# Antibody substitutions against a putative pterin-4-alpha-carbinolamine dehydratase

A helical methionine, with glutamates close by in the sequence, marks this site on a putative pterin-4-alpha-carbinolamine dehydratase from Pseudomonadota. The binder is an antibody Fv. All structures and binding effects described here are computed predictions, not laboratory measurements.

Target sequence: MTQDVSRSGSKTMSEDLATQSCTPCRGGVPPLTPDEAEALLQQAPGWELADGATRLERRFTFGNFAQALAFVNGVGQLAEAQGHHPEISFGWGHATVSWRTKKIKGLHRNDFIMAVKTSEMAEGNDGGG

Starting Fv: VH: EVQLVESGAEVKKPGSSVKVSCKASGYNFLVAISHWVRQAPGQGLEWMGGINLLNDRTYYAQKFQGRVTITADESTSTAYMELSSLRSEDTAVYYCARSQFGFISGMDVWGQGTTVTVSS VL: QSALTQPASVSGSLGQSVTISCTGTSSEVKRLSLVSWYQQHPGKAPNLMIYEDKRPSGVSNRFSGSKSGNTASLTISGLQAEDEADYYCSSRPNRNTLVFGGGTKLTVL

The predicted pose of the binder on its target:
């Protein structure tokens, strides 16, 4: 029968986020605890917890404005495809992407899935320049 | 409409090089990776590498490292693949393809293929 | 080129379902990441059928993808004659590479 992974978010911290897709978040689901968020953060290098572990944030850098704009548009389209949406600010050569789940006023596994996919799109290469 | 158009068929001698072009249209070239995939007669698909203009990064499959050079010209929305020191086993159809949002979308648009024949 | 193992061939009757597997080896593919499936008819360029568990626009809902452990599967339901083709999986085993499976010839009986 259908596996209901969408209902087991708080205990599957060790599963590889890079290989997962977002699932619908029900309003009654509690946000991740700070300890749970820190555990998932280990799979999202370069991201930081903010606002008391209720938000994920990362700043990306690029060579010019056109690259930053292309990245922002790409993240927007990825967000539409996954059904989970970020806050973004950007300018010449940079973009800051922020994930959280407003419905539960905190972080959900989806936020970490999206953070990893955002990094993948930007090629999370620590040597890239 | 989204389209990739490759340069025409080539016949080359062993030891020479070939450069195949791939002109993209109908999408923002910057947000996509341009990939090169080859297929020898009767064989499967073999990824050669790609280029990501978002961060100016080039990727090469280990098998082709040192023989393949992938470049792109943003102003003409054209990707290029140059394969050097050609041998008869390099005879194949060479496809360009794109993926959107880095590698996430898979290769959702393909060129028509460029046949390269290496013979003496 | 067999970091991803696929059966060489599968067959099924019109109207039935088939499943094509794609399995990574631990030595070359540590985890299946960004699995995609391509259909290729003779003499034609490949065509993307599935990326992860999603269908691109225009691909029939008879095609579906799934993954369990280090094995991804393409399922084609309601087999039709035009489904007869070669099928390739691909995966991104690390940030620098993408690999294809060896391909599977599907015969519709």
């Amino acid at each position: 029968m259908t596996q209901d992974v969408s209902r087991s978010g708080s205990k599957t911290m060790s599963e590889d986020l890079a290989t997962q897709s977002c699932t619908p978040c029900r309003g009654g689901v509690p946000p991740l605890t700070p300890d749970e968020a820190e555990a998932l953060l280990q799979q999202a290098p370069g991201w930081e917890l903010a606002d008391g572990a209720t938000r994920l944030e990362r700043r990306f850098t690029f060579g010019n404005f056109a690259q930053a704009l292309a990245f922002v548009n790409g993240v927007g389209q990825l967000a539409e495809a996954q059904g989970h949406h970020p806050e973004i600010s950007f300018g010449w050569g940079h973009a800051t992407v922020s994930w959280r789940t407003k419905k539960i006023k905190g972080l959900h596994r989806n936020d970490f899935i999206m953070a990893v996919k955002t990094s993948e799109m930007a090629e999370g290469n620590d040597g890239g320049g | 409409e989204v389209q990739l158009v490759e340069s025409g068929a080539e016949v080359k001698k062993p030891g020479s090089s070939v450069k195949v072009s791939c002109k993209a249209s109908g999408y923002n070239f910057l947000v996509a990776i341009s990939h090169w995939v080859r297929q020898a007669p009767g064989q499967g698909l073999e990824w050669m590498g790609g280029i990501n203009l978002l961060n100016d990064r080039t990727y090469y499959a280990q098998k082709f490292q040192g023989r393949v050079t992938i470049t792109a010209d943003e102003s003409t929305s054209t990707a290029y693949m140059e394969l050097s020191s050609l041998r008869s086993e390099d005879t194949a159809v060479y496809y360009c393809a794109r993926s959107q949002f880095g590698f996430i979308s898979g290769m959702d648009v393909w060129g028509q293929g460029t046949t390269v024949t290496v013979s003496s | 080129q067999s970091a991803l193992t696929q059966p060489a061939s599968v067959s099924g009757s019109l109207g039935q379902s088939v499943t094509i597997s794609c399995t990574g080896t631990s030595s070359e593919v540590k985890r299946l990441s960004l699995v995609s499936w391509y259909q290729q008819h003779p003499g034609k360029a490949p065509n993307l059928m599935i990326y992860e568990d999603k269908r691109p626009s225009g691909v029939s809902n008879r095609f579906s993808g799934s993954k369990s452990g280090n094995t991804a599967s393409l399922t084609i339901s309601g087999l039709q004659a035009e489904d007869e083709a070669d099928y390739y999986c691909s995966s991104r085993p690390n940030r620098n590479t993408l690999v294809f499976g060896g391909g599977t010839k599907l015969t519709v009986l």

H: and L: mark the binder's heavy and light chains, each numbered sequentially, and unprefixed residues belong to the target. The parent is the best design so far.

## H:Leu30→Phe, H:Val31→Phe and H:Tyr59→Asn

In CDR-H1, H:Leu30 rests against Ala66 and Ala70, and H:Val31 against Ala70. In CDR-H2, H:Tyr59 contacts and hydrogen-bonds to Glu123. The mutant is a far poorer predicted binder, with no reliable placement on the target. Two rings may crowd the alanine surface, but their effect cannot be separated from the loss of the tyrosine.

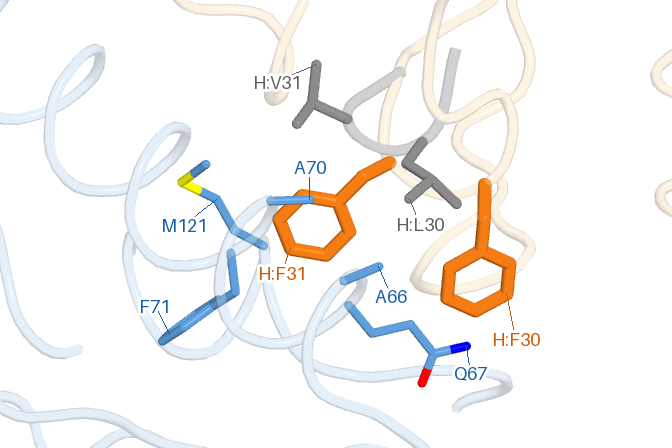
H:Leu30→Phe and H:Val31→Phe near Ala66, Ala70 and Phe71, with old side chains gray, new ones orange and target residues blue. Here and below, any dashes link polar atoms that lie close in one sampled model; the text follows the consensus of the predictions, so the two can differ.

## H:Asn52→Lys

H:Asn52 in CDR-H2 only grazes Met121 and Glu123. The substitution is computed to be favorable and is carried forward. Lysine lies against Met121 and hydrogen-bonds to the backbone of Glu120 and Met121, probably reaching carbonyls too distant for asparagine. Elsewhere, H:Asn28 gains a hydrogen bond to the Ala70 backbone, while H:Tyr59 and H:Phe103 lose their packing against Glu123.

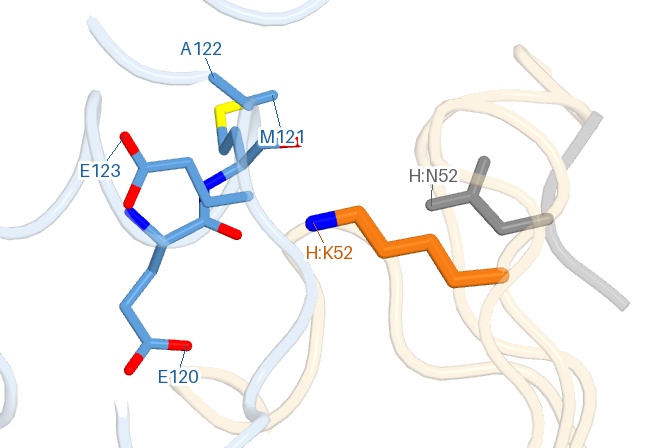
H:Asn52→Lys beside Glu120, Met121, Ala122 and Glu123.

## H:Phe101→Arg

H:Phe101 in CDR-H3 nestles among Gln77, Leu78, Ala81 and Met121. Arginine makes a much poorer predicted binder. No dependable complex emerges, plausibly because this largely nonpolar patch cannot compensate for burying a charge.

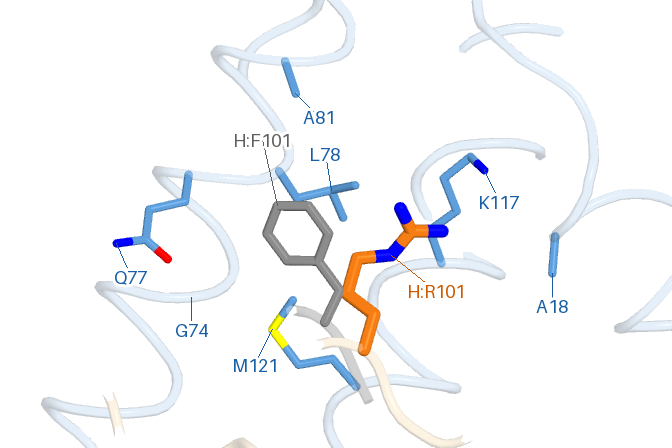
H:Phe101→Arg among Gln77, Leu78, Ala81 and Met121.

## L:Leu34→Phe

In the parent, L:Leu34 of CDR-L1 contacts Thr19. This mutant is a better predicted binder and becomes the parent. The ring covers both Ala18 and Thr19, although H:Val31 loses contact with Met121. Broader nonpolar coverage of this helix is the likely benefit.

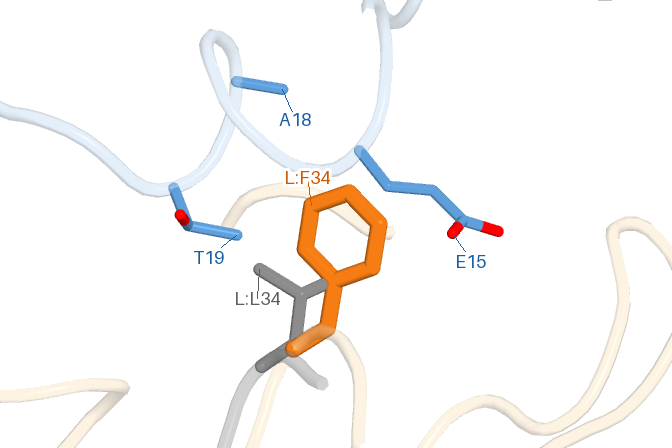
L:Leu34→Phe beside Glu15, Ala18 and Thr19.

## H:Leu54→Asp, H:Phe101→Ile and L:Lys54→Ile

H:Leu54 in CDR-H2 sits against Phe62, Gln67 and Phe71, and H:Phe101 against Gln77, Leu78 and Met121. L:Lys54 in CDR-L2 brushes Ser21. Together the substitutions are computed to be strongly unfavorable, leaving the binding geometry uncertain. A carboxylate beside two target phenylalanines could be costly, as could removing the CDR-H3 ring, but this mutant isolates neither.

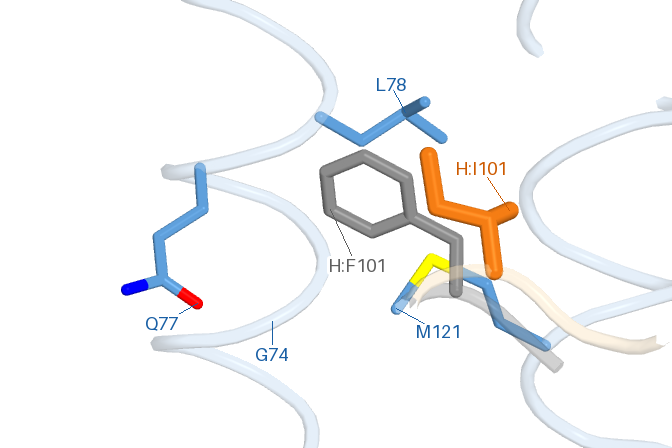
H:Phe101→Ile near Gln77, Leu78 and Met121, with the mutant overlaid on the parent's pose.

## H:Arg57→Lys, L:Lys30→Gly and L:Asn96→Asp

H:Arg57 in CDR-H2 just reaches Glu123, while L:Lys30 in CDR-L1 and L:Asn96 in CDR-L3 make no lasting target contact. The result is a better predicted binder, and all three substitutions pass into the parent. None of the new residues consistently touches the target, so the contacts do not explain the gain.

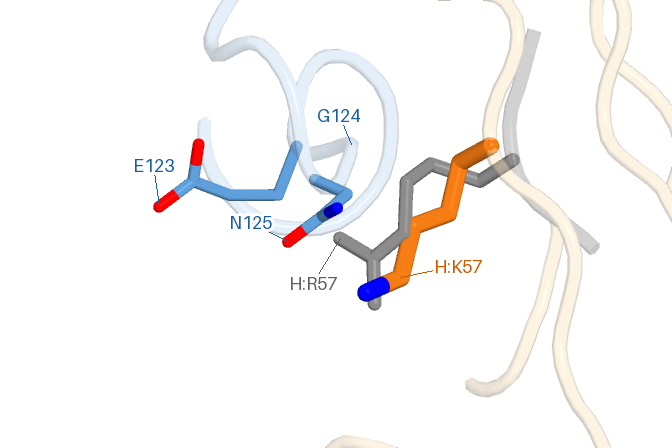
H:Arg57→Lys near Glu123, Gly124 and Asn125.

## H:Leu30→Ala, H:Phe101→Leu and L:Arg92→Ser

H:Leu30 leans on Ala70, H:Phe101 spans Gln77, Leu78 and Met121, and L:Arg92 in CDR-L3 forms a salt bridge with Glu120. This combination is computed to be highly unfavorable. The Fv shifts: alanine scarcely reaches Ala70, leucine meets Lys117, Glu120 and Met121, and serine has no stable partner. Reduced packing and the missing salt bridge may both contribute.

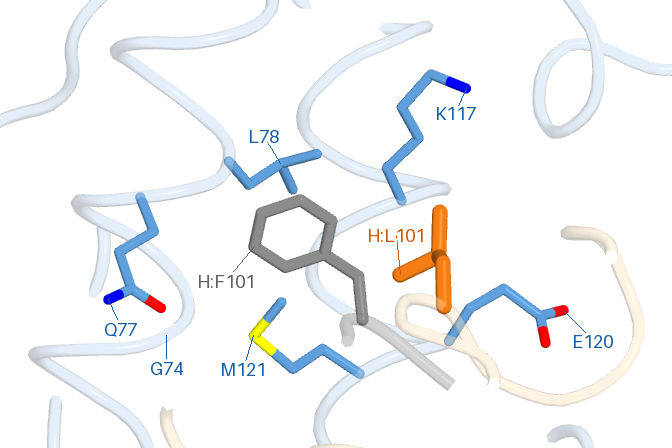
H:Phe101→Leu with Gln77, Leu78, Lys117, Glu120 and Met121.

## H:Leu30→Val, H:Phe101→Trp and L:Glu52→Arg

H:Leu30 contacts Ala70, H:Phe101 occupies the patch around Leu78, and L:Glu52 in CDR-L2 touches Thr19. The mutant is a much poorer predicted binder. Each new side chain keeps its predecessor's partners, so the contacts explain little. The pose does move, perhaps to accommodate the larger ring or the reversed charge.

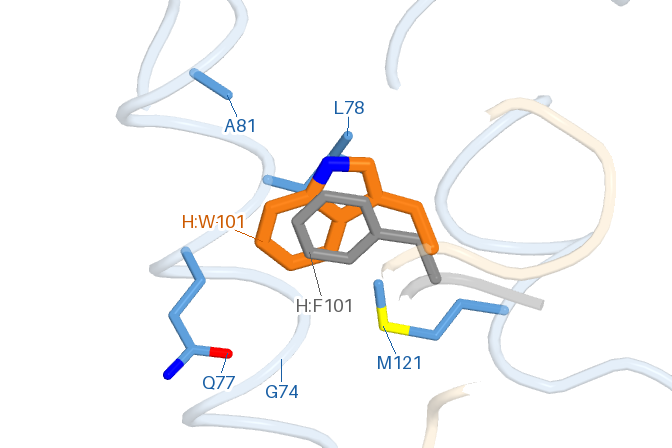
H:Phe101→Trp among Gln77, Leu78, Ala81 and Met121.

## H:Phe101→Ile

Here only the ring contacting Gln77, Leu78 and Met121 is replaced. Isoleucine is computed to be strongly unfavorable. In a shifted pose it keeps Gln77 and Leu78 but misses Met121, and the salt bridge from L:Arg31 to Glu15 disappears. Hydrophobicity alone seems insufficient, since a short, branched side chain cannot reproduce a flat ring.

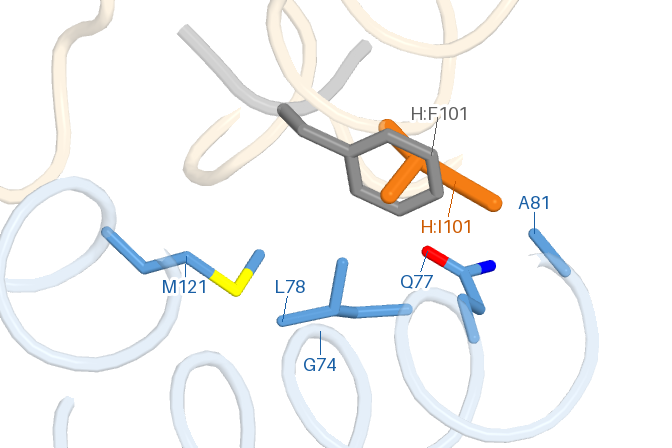
H:Phe101→Ile beside Gly74, Gln77, Leu78 and Met121.

## H:Phe101→Tyr

This substitution adds a hydroxyl to the ring lying against Gln77, Leu78 and Met121. It yields a far poorer predicted binder. Tyrosine contacts Leu78, Ala81 and Met121 but leaves Gln77, and the displaced Fv loses the bridge between L:Arg95 and Glu120. The patch may have little tolerance for extra length or a polar tip.

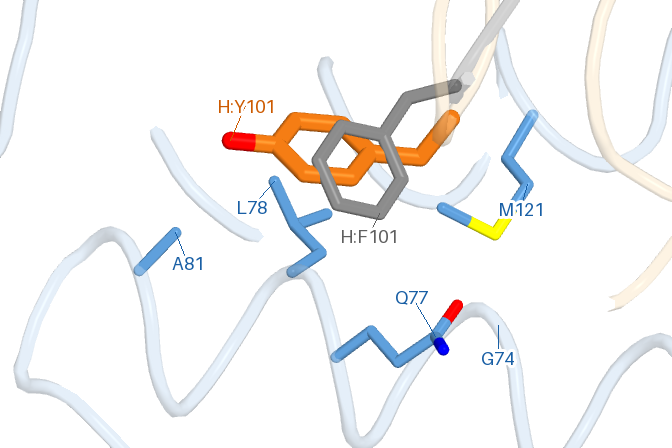
H:Phe101→Tyr with Gln77, Leu78, Ala81 and Met121.

## H:Ile104→Asn

H:Ile104 in CDR-H3 fits against Leu78, Lys117 and Glu120. The change is computed to be unfavorable. Asparagine only skims Ala18 and Glu120 as the pose moves, although L:Glu52 gains a salt bridge to Lys117. A polar amide is probably a poor match for Leu78 and the hydrocarbon stems of the two charged residues.

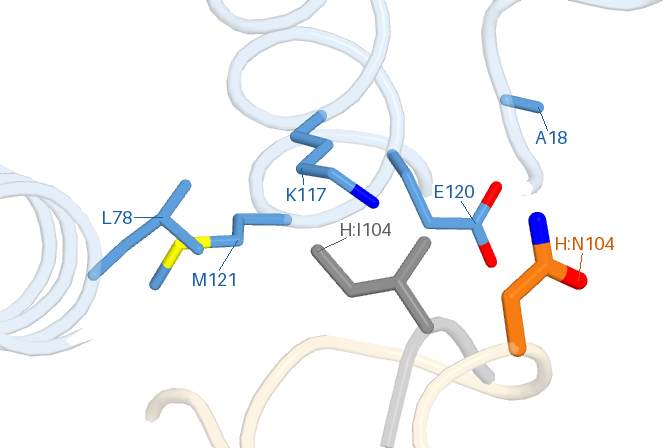
H:Ile104→Asn near Ala18, Leu78, Lys117 and Glu120.

## L:Ser33→Thr

L:Ser33 in CDR-L1 makes glancing contact with Thr19. With threonine, the Fv is a poorer predicted binder. The local contact stays marginal, but the pose changes, separating H:Phe101 from Met121 and H:Ile104 from Leu78 and Lys117. Those losses may outweigh new CDR-H2 hydrogen bonds, though why an added methyl moves the Fv is unclear.

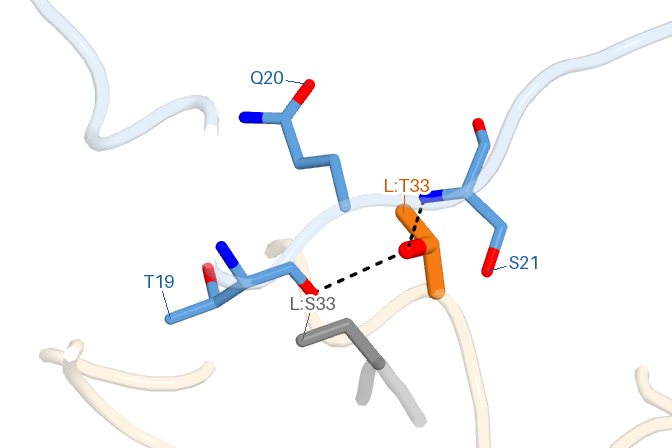
L:Ser33→Thr near Thr19, Gln20 and Ser21, with the parent overlaid on the mutant's pose.

## H:Phe101→Leu

Leucine, now as the sole substitution, replaces the ring that spans Gln77, Leu78 and Met121. The effect is computed to be highly unfavorable, and the Fv cannot be placed with confidence. As with isoleucine, the likely shortcoming is an aliphatic shape that lacks the ring's reach and flat face.

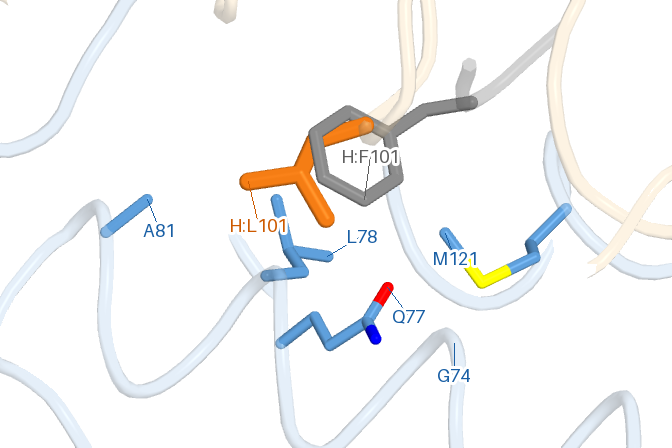
H:Phe101→Leu beside Gly74, Gln77, Leu78 and Met121.

## H:Asn55→Ile

H:Asn55 in CDR-H2 lightly touches Ala122, Glu123 and Gly124, where the target helix gives way to a loop. This mutant is a far poorer predicted binder. Isoleucine presses against Glu123 and Asn125, while H:Phe101 loses Met121 and L:Arg31 loses its bridge to Glu15. Nonpolar contact with a polar loop probably does little to offset those losses.

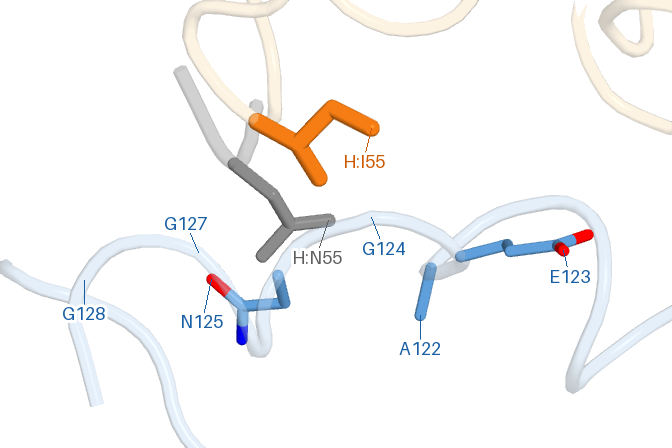
H:Asn55→Ile alongside Ala122, Glu123, Gly124 and Asn125.

## H:Gln100→Ser

H:Gln100 in CDR-H3 has only a faint contact with Gln77. Shortening it is computed to be unfavorable. Serine touches Gln77 just as faintly, but the Fv shifts. H:Phe101 leaves Met121, and the hydrogen bonds from H:Asn28 to Ala70 and from H:Lys52 to Glu120 break. Glutamine may help indirectly by positioning its loop.

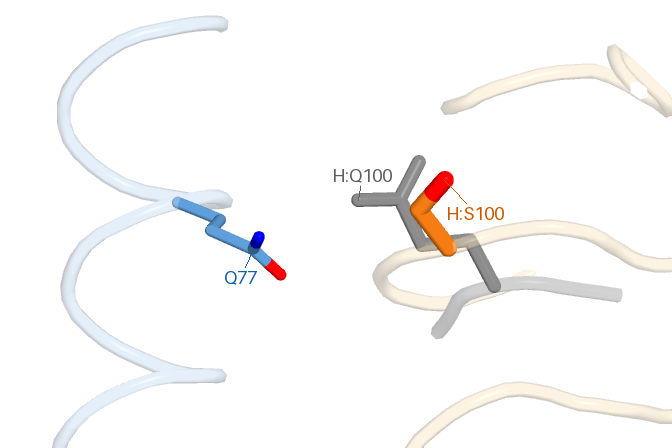
H:Gln100→Ser next to Gln77.

## L:Arg95→His

L:Arg95 in CDR-L3 forms salt bridges with Glu120 and Glu123. Histidine gives a poorer predicted binder. It merely brushes Ala18 and Glu120, presumably being too short and too weakly charged to replace arginine. In the altered pose, H:Phe101 also loses Met121, and H:Ile104 loses Leu78 and Lys117.

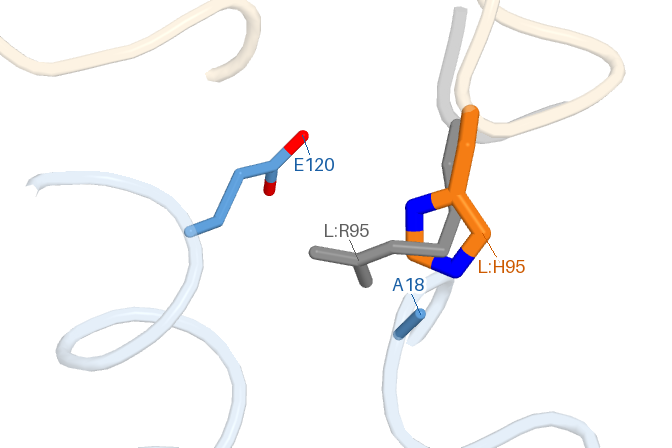
L:Arg95→His near Ala18 and Glu120, with the parent overlaid on the mutant's pose.

## The resulting design

The best design overall carries H:Asn52→Lys, H:Arg57→Lys, L:Lys30→Gly, L:Leu34→Phe and L:Asn96→Asp. It is a far better predicted binder than the starting Fv, with a confidently modelled interface.

Final Fv: VH: EVQLVESGAEVKKPGSSVKVSCKASGYNFLVAISHWVRQAPGQGLEWMGGIKLLNDKTYYAQKFQGRVTITADESTSTAYMELSSLRSEDTAVYYCARSQFGFISGMDVWGQGTTVTVSS VL: QSALTQPASVSGSLGQSVTISCTGTSSEVGRLSFVSWYQQHPGKAPNLMIYEDKRPSGVSNRFSGSKSGNTASLTISGLQAEDEADYYCSSRPNRDTLVFGGGTKLTVL

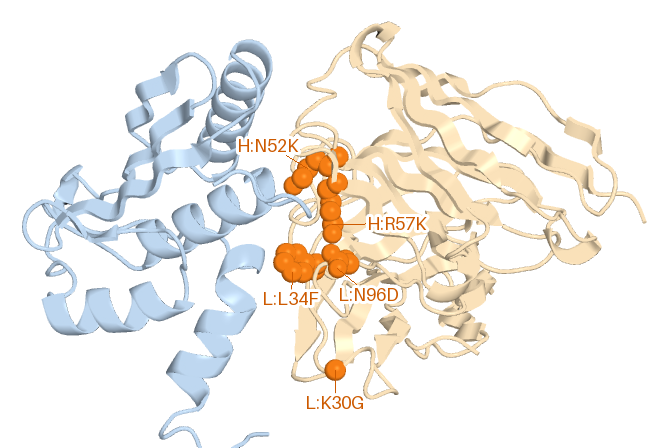
The whole final complex, with the target pale blue, the binder pale orange and side chains that differ from the start as orange spheres.

## What this target wants from a binder

The predictions favor a closely fitted nonpolar center, with H:Phe101 against Gln77, Leu78 and Met121, and H:Ile104 against Leu78, Lys117 and Glu120. Around it, they favor a long hydrogen-bond donor, H:Lys52, for the backbone of Glu120 and Met121, and an aromatic ring, L:Phe34, over Ala18 and Thr19.

Long, positive side chains suit the modelled acidic edge, where L:Arg95 pairs with Glu120 and Glu123. L:Arg92 also pairs with Glu120, and L:Arg31 with Glu15. Aliphatic residues supply further packing, H:Leu30 and H:Val31 on Ala70 and H:Leu54 on Phe62 and Phe71. These last five binder positions are never varied alone, so their requirements are less certain.

The predictions most consistently disfavor replacing H:Phe101, even with tyrosine or leucine. They also argue against a polar amide in place of H:Ile104, a branched hydrophobe in place of H:Asn55, and histidine in place of L:Arg95. Even H:Gln100 and L:Ser33, which hardly touch the target, deserve caution, because modest changes there are computed to disturb the central packing.